The binder covers a largely helical surface of ClpS, the adapter protein of the ATP-dependent Clp protease, where a hydrophobic patch is bordered by charged side chains. It is a 75-residue minibinder that meets this surface with its second and third helices.

Target sequence: MSDDAVDLKPKLKTTPKLERPKLYKVILLNDDYTPREFVTIVLKSVFRMGEETGRRVMLIAHQMGSAVVVVCTRDIAETKAKEAIDLAKEAGYPLMFTTEPEE

Starting binder: ESFFDRLERIAENASNREEDEYLRSMLSEELKELDRSRASSDEMKEILRAIFYLMRVLRRLAPDGGGFRDRFRFR

Predicted complex (target, then binder):
Amino acid sequence: MSDDAVDLKPKLKTTPKLERPKLYKVILLNDDYTPREFVTIVLKSVFRMGEETGRRVMLIAHQMGSAVVVVCTRDIAETKAKEAIDLAKEAGYPLMFTTEPEE
Amino acid sequence: ESFFDRLERIAENASNREEDEYLRSMLSEELKELDRSRASSDEMKEILRAIFYLMRVLRRLAPDGGGFRDRFRFR
């Protein structure tokens, strides 16, 4: 009776197109005050990077001014960025992470 | 000499530029050791917070001229 034949994309109005959730980048910004070891500790502990990946991301940020840390859903990106920023704040460092849409 | 023994000695000797550099050197070594450790993510965060809590306490006591030593001189 109903339902596979559901013309529920109906003429009533535009059927909402469900798009996959927009992804967000978490971006590490370089600064001249935060020790390198603190940066890698944050990358390993908050973003669960391995030793090599954490060091590489830290070095990219140092070299290029910024580095992409992770690409994930908006809620996760904002939560992880806030956690990292708060940890830096507790330590007295200006270390900053930002989020922005991917594409 | 334990980390706490070093901190206590610094607090007893009054803060100055040389003591600040010593504290920064000690922090650098503690961060390097933590970075190289096999601690889990949660353990790293706990240890990191403990290190910085202690550093904050020492700096607060030192910069105000009535440092840790002065406040406890009569004990």
């Amino acid at each position: 009776m109903s339902d596979d034949a559901v013309d529920l994309k109906p003429k009533l109005k535009t059927t909402p197109k469900l798009e996959r959730p927009k992804l967000y980048k978490v971006i590490l910004l370089n600064d001249d005050y935060t020790p390198r070891e603190f940066v890698t500790i944050v990358l390993k502990s908050v973003f669960r990077m391995g030793e090599e990946t954490g060091r590489r991301v830290m070095l990219i940020a140092h070299q290029m001014g910024s580095a992409v840390v992770v690409v994930c859903t908006r809620d996760i990106a904002e939560t992880k960025a806030k956690e990292a920023i708060d940890l830096a704040k507790e330590a007295g460092y200006p270390l900053m992470f930002t989020t922005e849409p991917e594409e | 000499e334990s980390f706490f023994d070093r901190l206590e000695r610094i607090a007893e000797n009054a803060s100055n530029r040389e003591e600040d550099e010593y504290l920064r050197s000690m922090l650098s070594e503690e961060l390097k050791e933590l970075d190289r450790s096999r601690a889990s993510s949660d353990e790293m965060k706990e240890i990191l917070r403990a290190i910085f809590y202690l550093m904050r306490v020492l700096r607060r006591l030192a910069p105000d001229g009535g440092g840790f030593r002065d406040r406890f001189r009569f004990r």

All structures and changes in binding described here come from computation, not measurement. Each mutant is made from and compared with the reference, meaning the best design so far.

The way I see it, p.Leu48Val with p.Arg49Lys is a large predicted loss for binding. In the reference, helix 3 sets Leu48 against the target's Phe38 and Ile41, while binder Arg49 touches target Leu87 and forms a salt bridge with Glu90. The mutant cannot be placed reliably. Both new side chains are shorter and may fall short of their partners, but neither can be blamed alone.

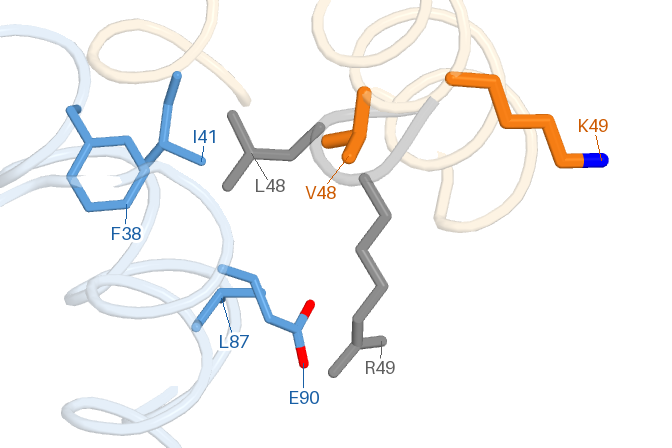
Substitutions p.Leu48Val and p.Arg49Lys are overlaid on the reference pose, with old side chains gray, new ones orange, and target Phe38, Ile41, Leu87 and Glu90 blue. Only one of the repeated predictions is pictured each time, with dashes for its possible hydrogen bonds; the discussion ignores those that don't recur across predictions.

Should the binder carry p.Lys45Val and p.Leu48Phe, its affinity is expected to fall sharply. Lys45, on binder helix 3, normally lies against the target's Ser45 and Leu87 and pairs with Glu83. Valine cannot supply that charge, and phenylalanine may crowd the space that binder Leu48 fills. With no dependable model of this complex, both explanations are inferences.

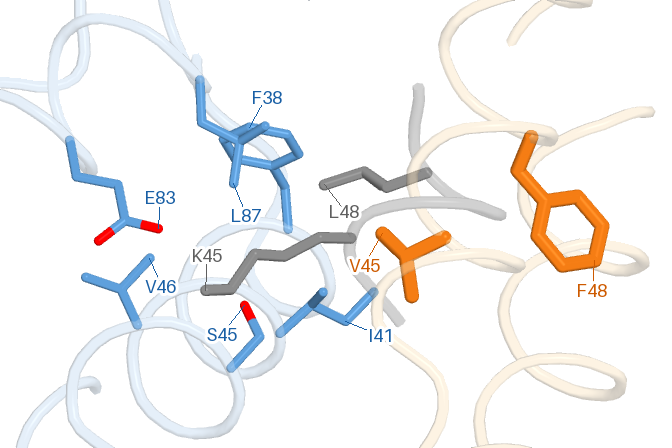
Substitutions p.Lys45Val and p.Leu48Phe are overlaid on the reference pose near target Phe38, Ile41, Ser45 and Glu83.

In this model, p.Leu31Phe with p.Asp35Phe appears to leave the binder far worse at binding the target. On binder helix 2, Leu31 touches target Pro35, while Asp35 hydrogen-bonds to target Thr40 and forms a salt bridge with Lys44. The mutant finds no convincing position, perhaps because the rings add bulk while removing the aspartate's polar contacts.

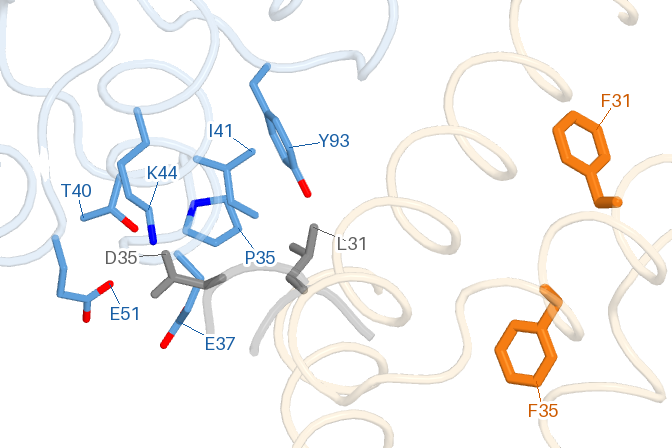
Substitutions p.Leu31Phe and p.Asp35Phe are overlaid on the reference pose near target Pro35, Thr40 and Lys44.

With p.Leu31Phe and p.Lys45His, the binder's predicted hold on the target loosens greatly. Histidine is shorter than lysine and mostly uncharged at neutral pH, so it probably cannot maintain the salt bridge to target Glu83. The ring introduced near target Pro35 could also be responsible, and the modelled complex is too uncertain to say.

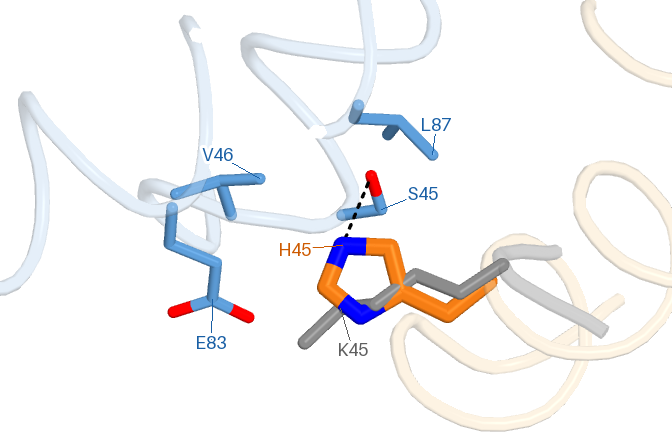
Substitution p.Lys45His is shown with target Ser45, Val46, Glu83 and Leu87.

As far as predicted binding goes, p.Leu34Arg with p.Arg49Gln is strongly detrimental. Leu34, on binder helix 2, rests on target Ile41, a hydrophobic partner likely to suit arginine poorly. Glutamine also lacks the charge that binder Arg49 offers target Glu90. No reliable pose emerges to tell these possibilities apart.

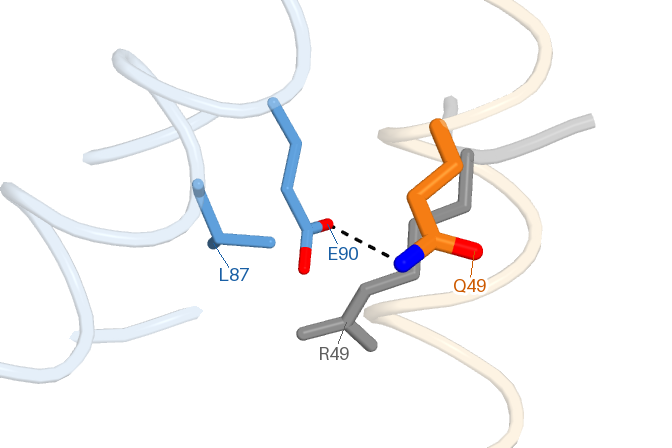
Substitution p.Arg49Gln is shown with target Leu87 and Glu90.

For the mutant with p.Met44Leu and p.Gly67Arg, the interface is predicted to bind better, and this becomes the reference. Leucine, on helix 3, touches the target's Lys44 and Ser45 just as methionine does, while binder loop position 67 makes no lasting target contact before or after. Leucine's lower flexibility might help, but the contacts do not explain the gain or assign it to either substitution.

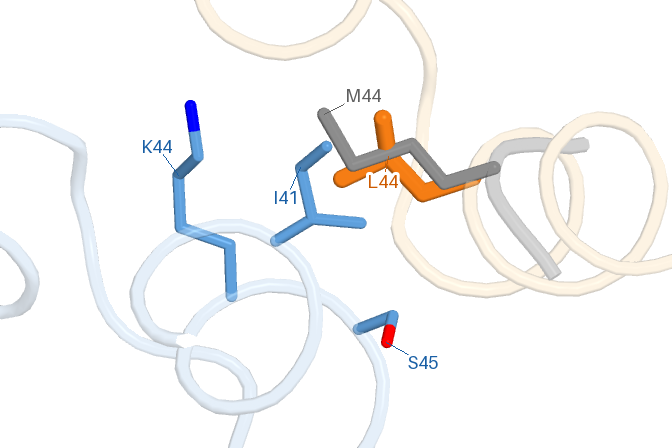
Substitution p.Met44Leu is shown with target Ile41, Lys44 and Ser45.

As I read the prediction, p.Leu34Met is a large loss for binding. This substitution alone leaves the binder without a trustworthy pose, although methionine is also hydrophobic. The contact with target Ile41 may therefore need leucine's branched shape, which would also fit the earlier result with arginine here.

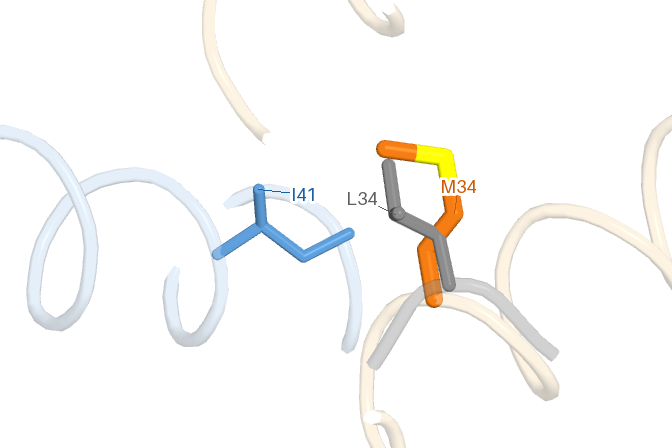
Substitution p.Leu34Met is shown with target Ile41.

Should the binder carry p.Lys32Ser and p.Leu48Gln, its computed affinity drops steeply. In the reference, Lys32 on helix 2 leans on target Glu37, and binder Leu48 sits among target Phe38, Ile41 and Leu87. The mutant's placement is unresolved. Serine gives up reach and charge, and glutamine would bring a polar amide into hydrophobic surroundings, so either could be costly.

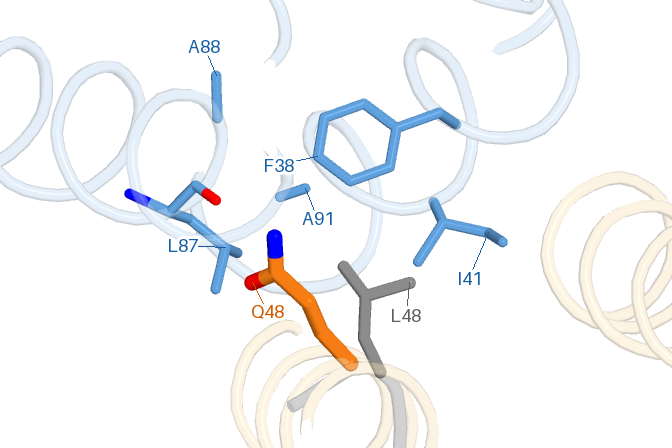
Substitution p.Leu48Gln is overlaid on the reference pose near target Phe38, Ile41 and Leu87.

In this model, p.Phe52Val appears to make the binder better at binding the target, so it is carried forward. On helix 3, valine keeps the contacts with target Phe38 and Ala91 and trades Tyr93 for Glu90. Elsewhere, binder Arg49 switches its salt bridge from target Glu90 to Glu83, and binder Ser41 reaches target Arg48. Less favorably, binder Leu48 leaves target Leu87, binder Arg56 loses its hydrogen bond to the target's Glu90 backbone, and binder Asp35 nears the like-charged target Glu51. The smaller side chain may let the helices settle into a better overall fit.

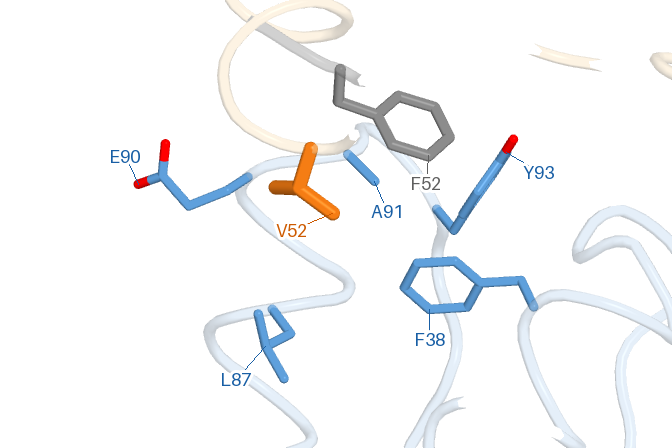
Substitution p.Phe52Val is shown with target Phe38, Glu90, Ala91 and Tyr93.

With p.Met55Asn, the binder's modelled grip loosens markedly. In the reference, Met55 on helix 3 covers target Ala91, whereas the mutant has no well-defined pose. Asparagine is shorter and polar, and probably makes a poor partner for alanine's methyl group.

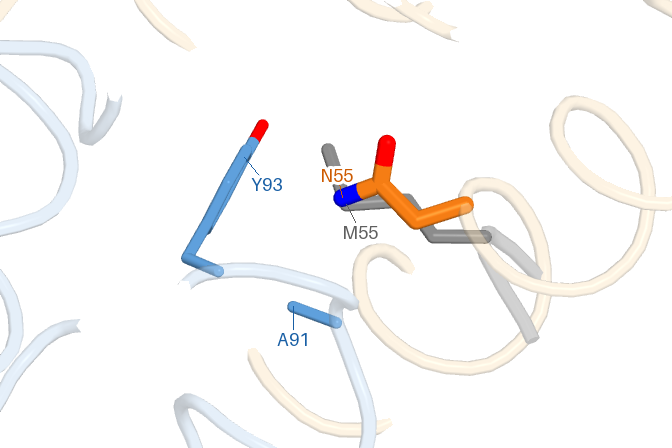
Substitution p.Met55Asn is shown with target Ala91 and Tyr93.

As far as binding the target goes, p.Leu44Pro with p.Arg75Ala is predicted to be highly detrimental. Binder Leu44 lies against target Lys44 and Ser45, while Arg75, at the binder's tail, has no stable target partner. Proline lacks the backbone hydrogen that a helix needs for its bonding, so distortion of helix 3 is a plausible, though not isolated, reason why no credible complex forms in the model.

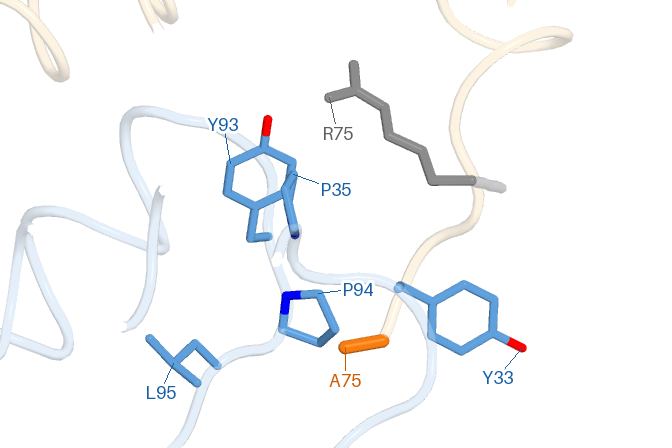
Substitution p.Arg75Ala is overlaid on the reference pose with target Tyr33, Pro35, Tyr93 and Pro94.

For the p.Asp35Ala mutant, the interface is computed to bind worse. Alanine still touches the target's Glu37 and Ile41, and the backbone hydrogen bond to target Lys44 survives. However, the salt bridge to that lysine disappears, and the hydrogen bond to target Thr40 becomes simple packing. Farther away, binder Arg56 loses a salt bridge with target Glu90, and binder Lys45 settles against target Glu83. The carboxylate seems worth keeping despite the nearby negative charge of target Glu51.

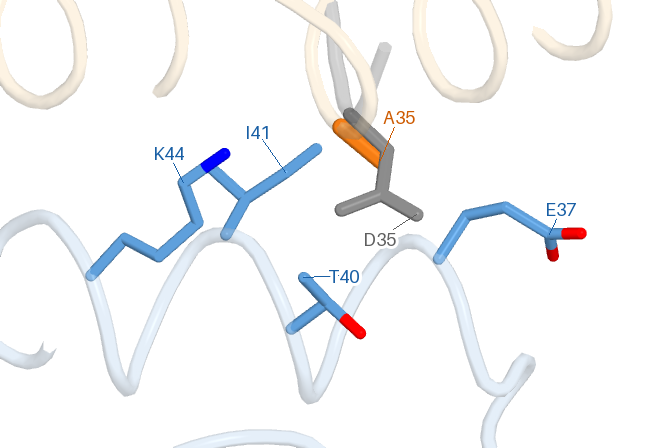
Substitution p.Asp35Ala is shown with target Glu37, Thr40, Ile41 and Lys44.

The way I see it, p.Ser41Ala with p.Arg75Ser is a non-event for predicted binding, and the reference stays. Ser41, on binder helix 3, hydrogen-bonds to the backbone of target Lys44. Alanine loses that bond but keeps touching target Arg48 and adds Ser45, which may compensate. Binder position 75 has no persistent target contact in either form.

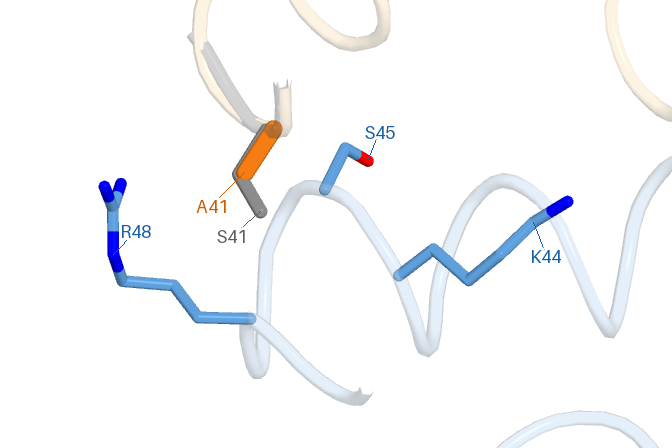
Substitution p.Ser41Ala is shown with target Lys44, Ser45 and Arg48.

Should the binder carry p.Leu48Phe and p.Arg56Ala, its affinity is predicted to fall a long way. Alanine cannot reproduce the salt bridge from Arg56, on helix 3, to target Glu90, and phenylalanine may be too bulky beside target Phe38 and Ile41. Neither mutant containing p.Leu48Phe docks convincingly, although each has another substitution that could be responsible.

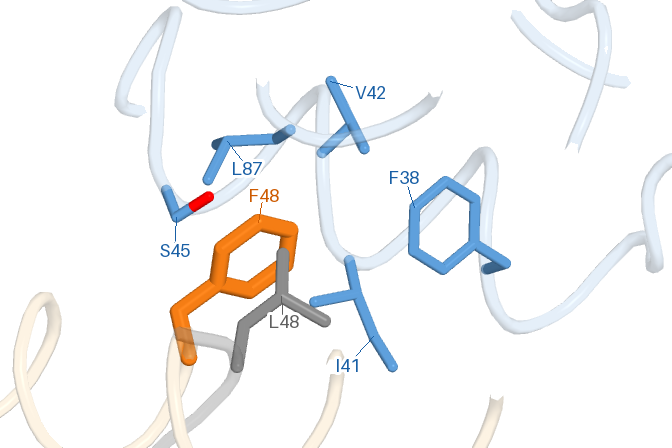
Substitution p.Leu48Phe is shown with target Phe38, Ile41, Val42 and Leu87.

In this model, p.Ser41Leu with p.Arg56Tyr appears to leave the binder much worse at binding. Its position on the target becomes uncertain. Since alanine seems tolerated at binder position 41, leucine's bulk near target Lys44 and Arg48 is a likelier problem than the missing hydroxyl. Tyrosine, meanwhile, removes the positive charge facing target Glu90.

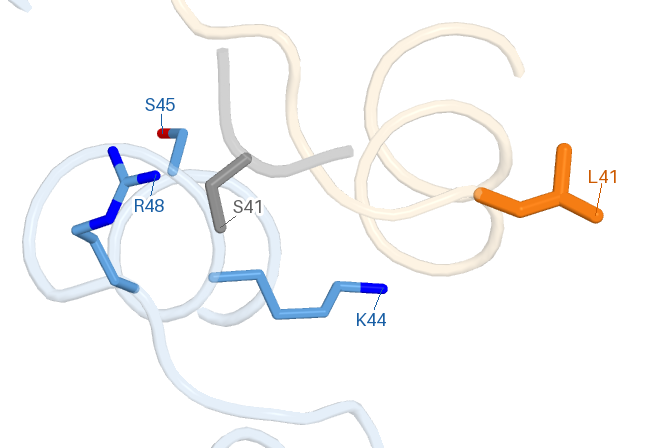
Substitution p.Ser41Leu is overlaid on the reference pose near target Lys44, Ser45 and Arg48.

With p.Arg17Tyr and p.Arg56Lys, the binder's predicted hold tightens, and both substitutions enter the reference. Lysine preserves arginine's packing and salt bridge with target Glu90, while binder position 17, in a loop, has no regular target contact as either residue. The retained charge may explain why lysine is accepted, but the contacts leave the improvement unexplained.

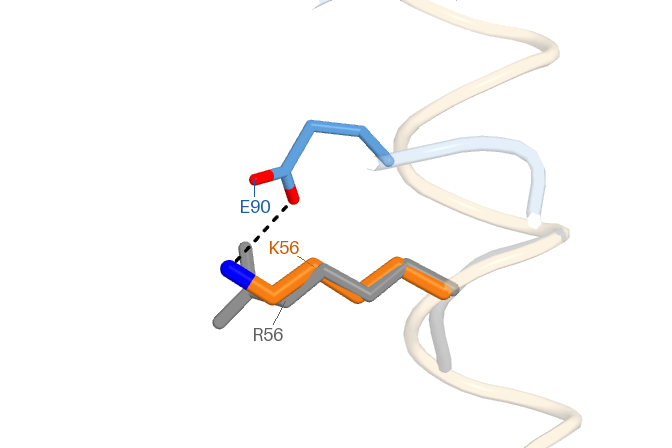
Substitution p.Arg56Lys is shown with target Glu90.

As far as computed binding goes, p.Asp35Ala with p.Ser41Ala is detrimental. Binder position 35 loses its hydrogen bond to target Thr40 and its salt bridge with Lys44, while binder position 41 exchanges its bond to that lysine's backbone for contact with target Ser45. Binder Leu31 also slips off target Phe38, and binder Lys45 gains packing against target Glu83. The earlier alanine mutants suggest that losing the aspartate is the main cost.

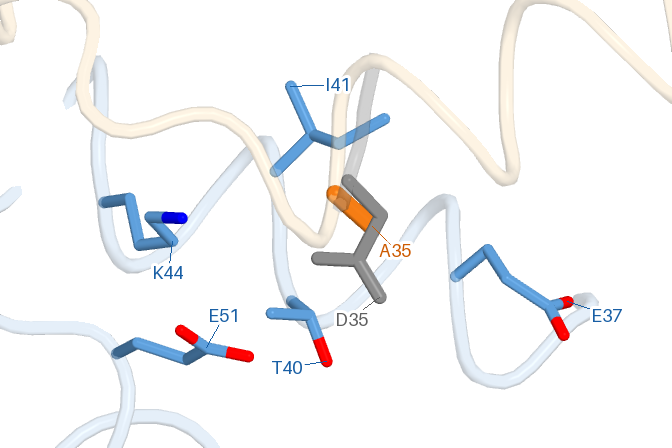
Substitution p.Asp35Ala is shown with target Thr40, Lys44 and Glu51.

The best design overall carries p.Arg17Tyr, p.Met44Leu, p.Phe52Val, p.Arg56Lys and p.Gly67Arg, and is predicted to bind far better than the starting binder, with a confidently modelled interface.

Final binder: ESFFDRLERIAENASNYEEDEYLRSMLSEELKELDRSRASSDELKEILRAIVYLMKVLRRLAPDGGRFRDRFRFR

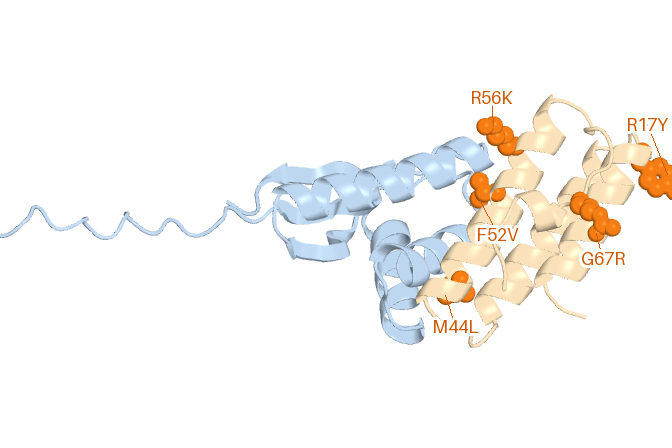
The final complex shows the target in pale blue and the binder in pale orange, with side chains that differ from the start as orange spheres.

Against this target, the predictions favor a hydrophobic center built from aliphatic side chains of well-matched size. Binder Leu31, Leu34, Leu48 and Val52 together cover the target's Phe38 and Ile41, binder Met55 covers target Ala91 and Tyr93, and binder Leu44 rests on target Lys44. Single substitutions give the clearest evidence, favoring leucine over methionine at binder position 34, valine over phenylalanine at 52, and methionine over asparagine at 55.

Around that center, they favor complementary polar groups. The best supported is binder Asp35, facing target Thr40 and Lys44. The final model also pairs binder Lys45 with target Glu83, binder Lys56 with target Glu90, and the untested binder Asp42 with target Arg48, while binder Arg59, also untested, hydrogen-bonds to the target backbone at Glu90 and Ala91. Binder position 41 seems to need a small residue, either serine or alanine.

The predictions argue against replacing binder Leu48, adding bulk at positions 31 or 41, putting proline in helix 3, or removing the positive charges at 45 and 56. These cautions rest on paired substitutions, so each is less certain than the lessons from single changes.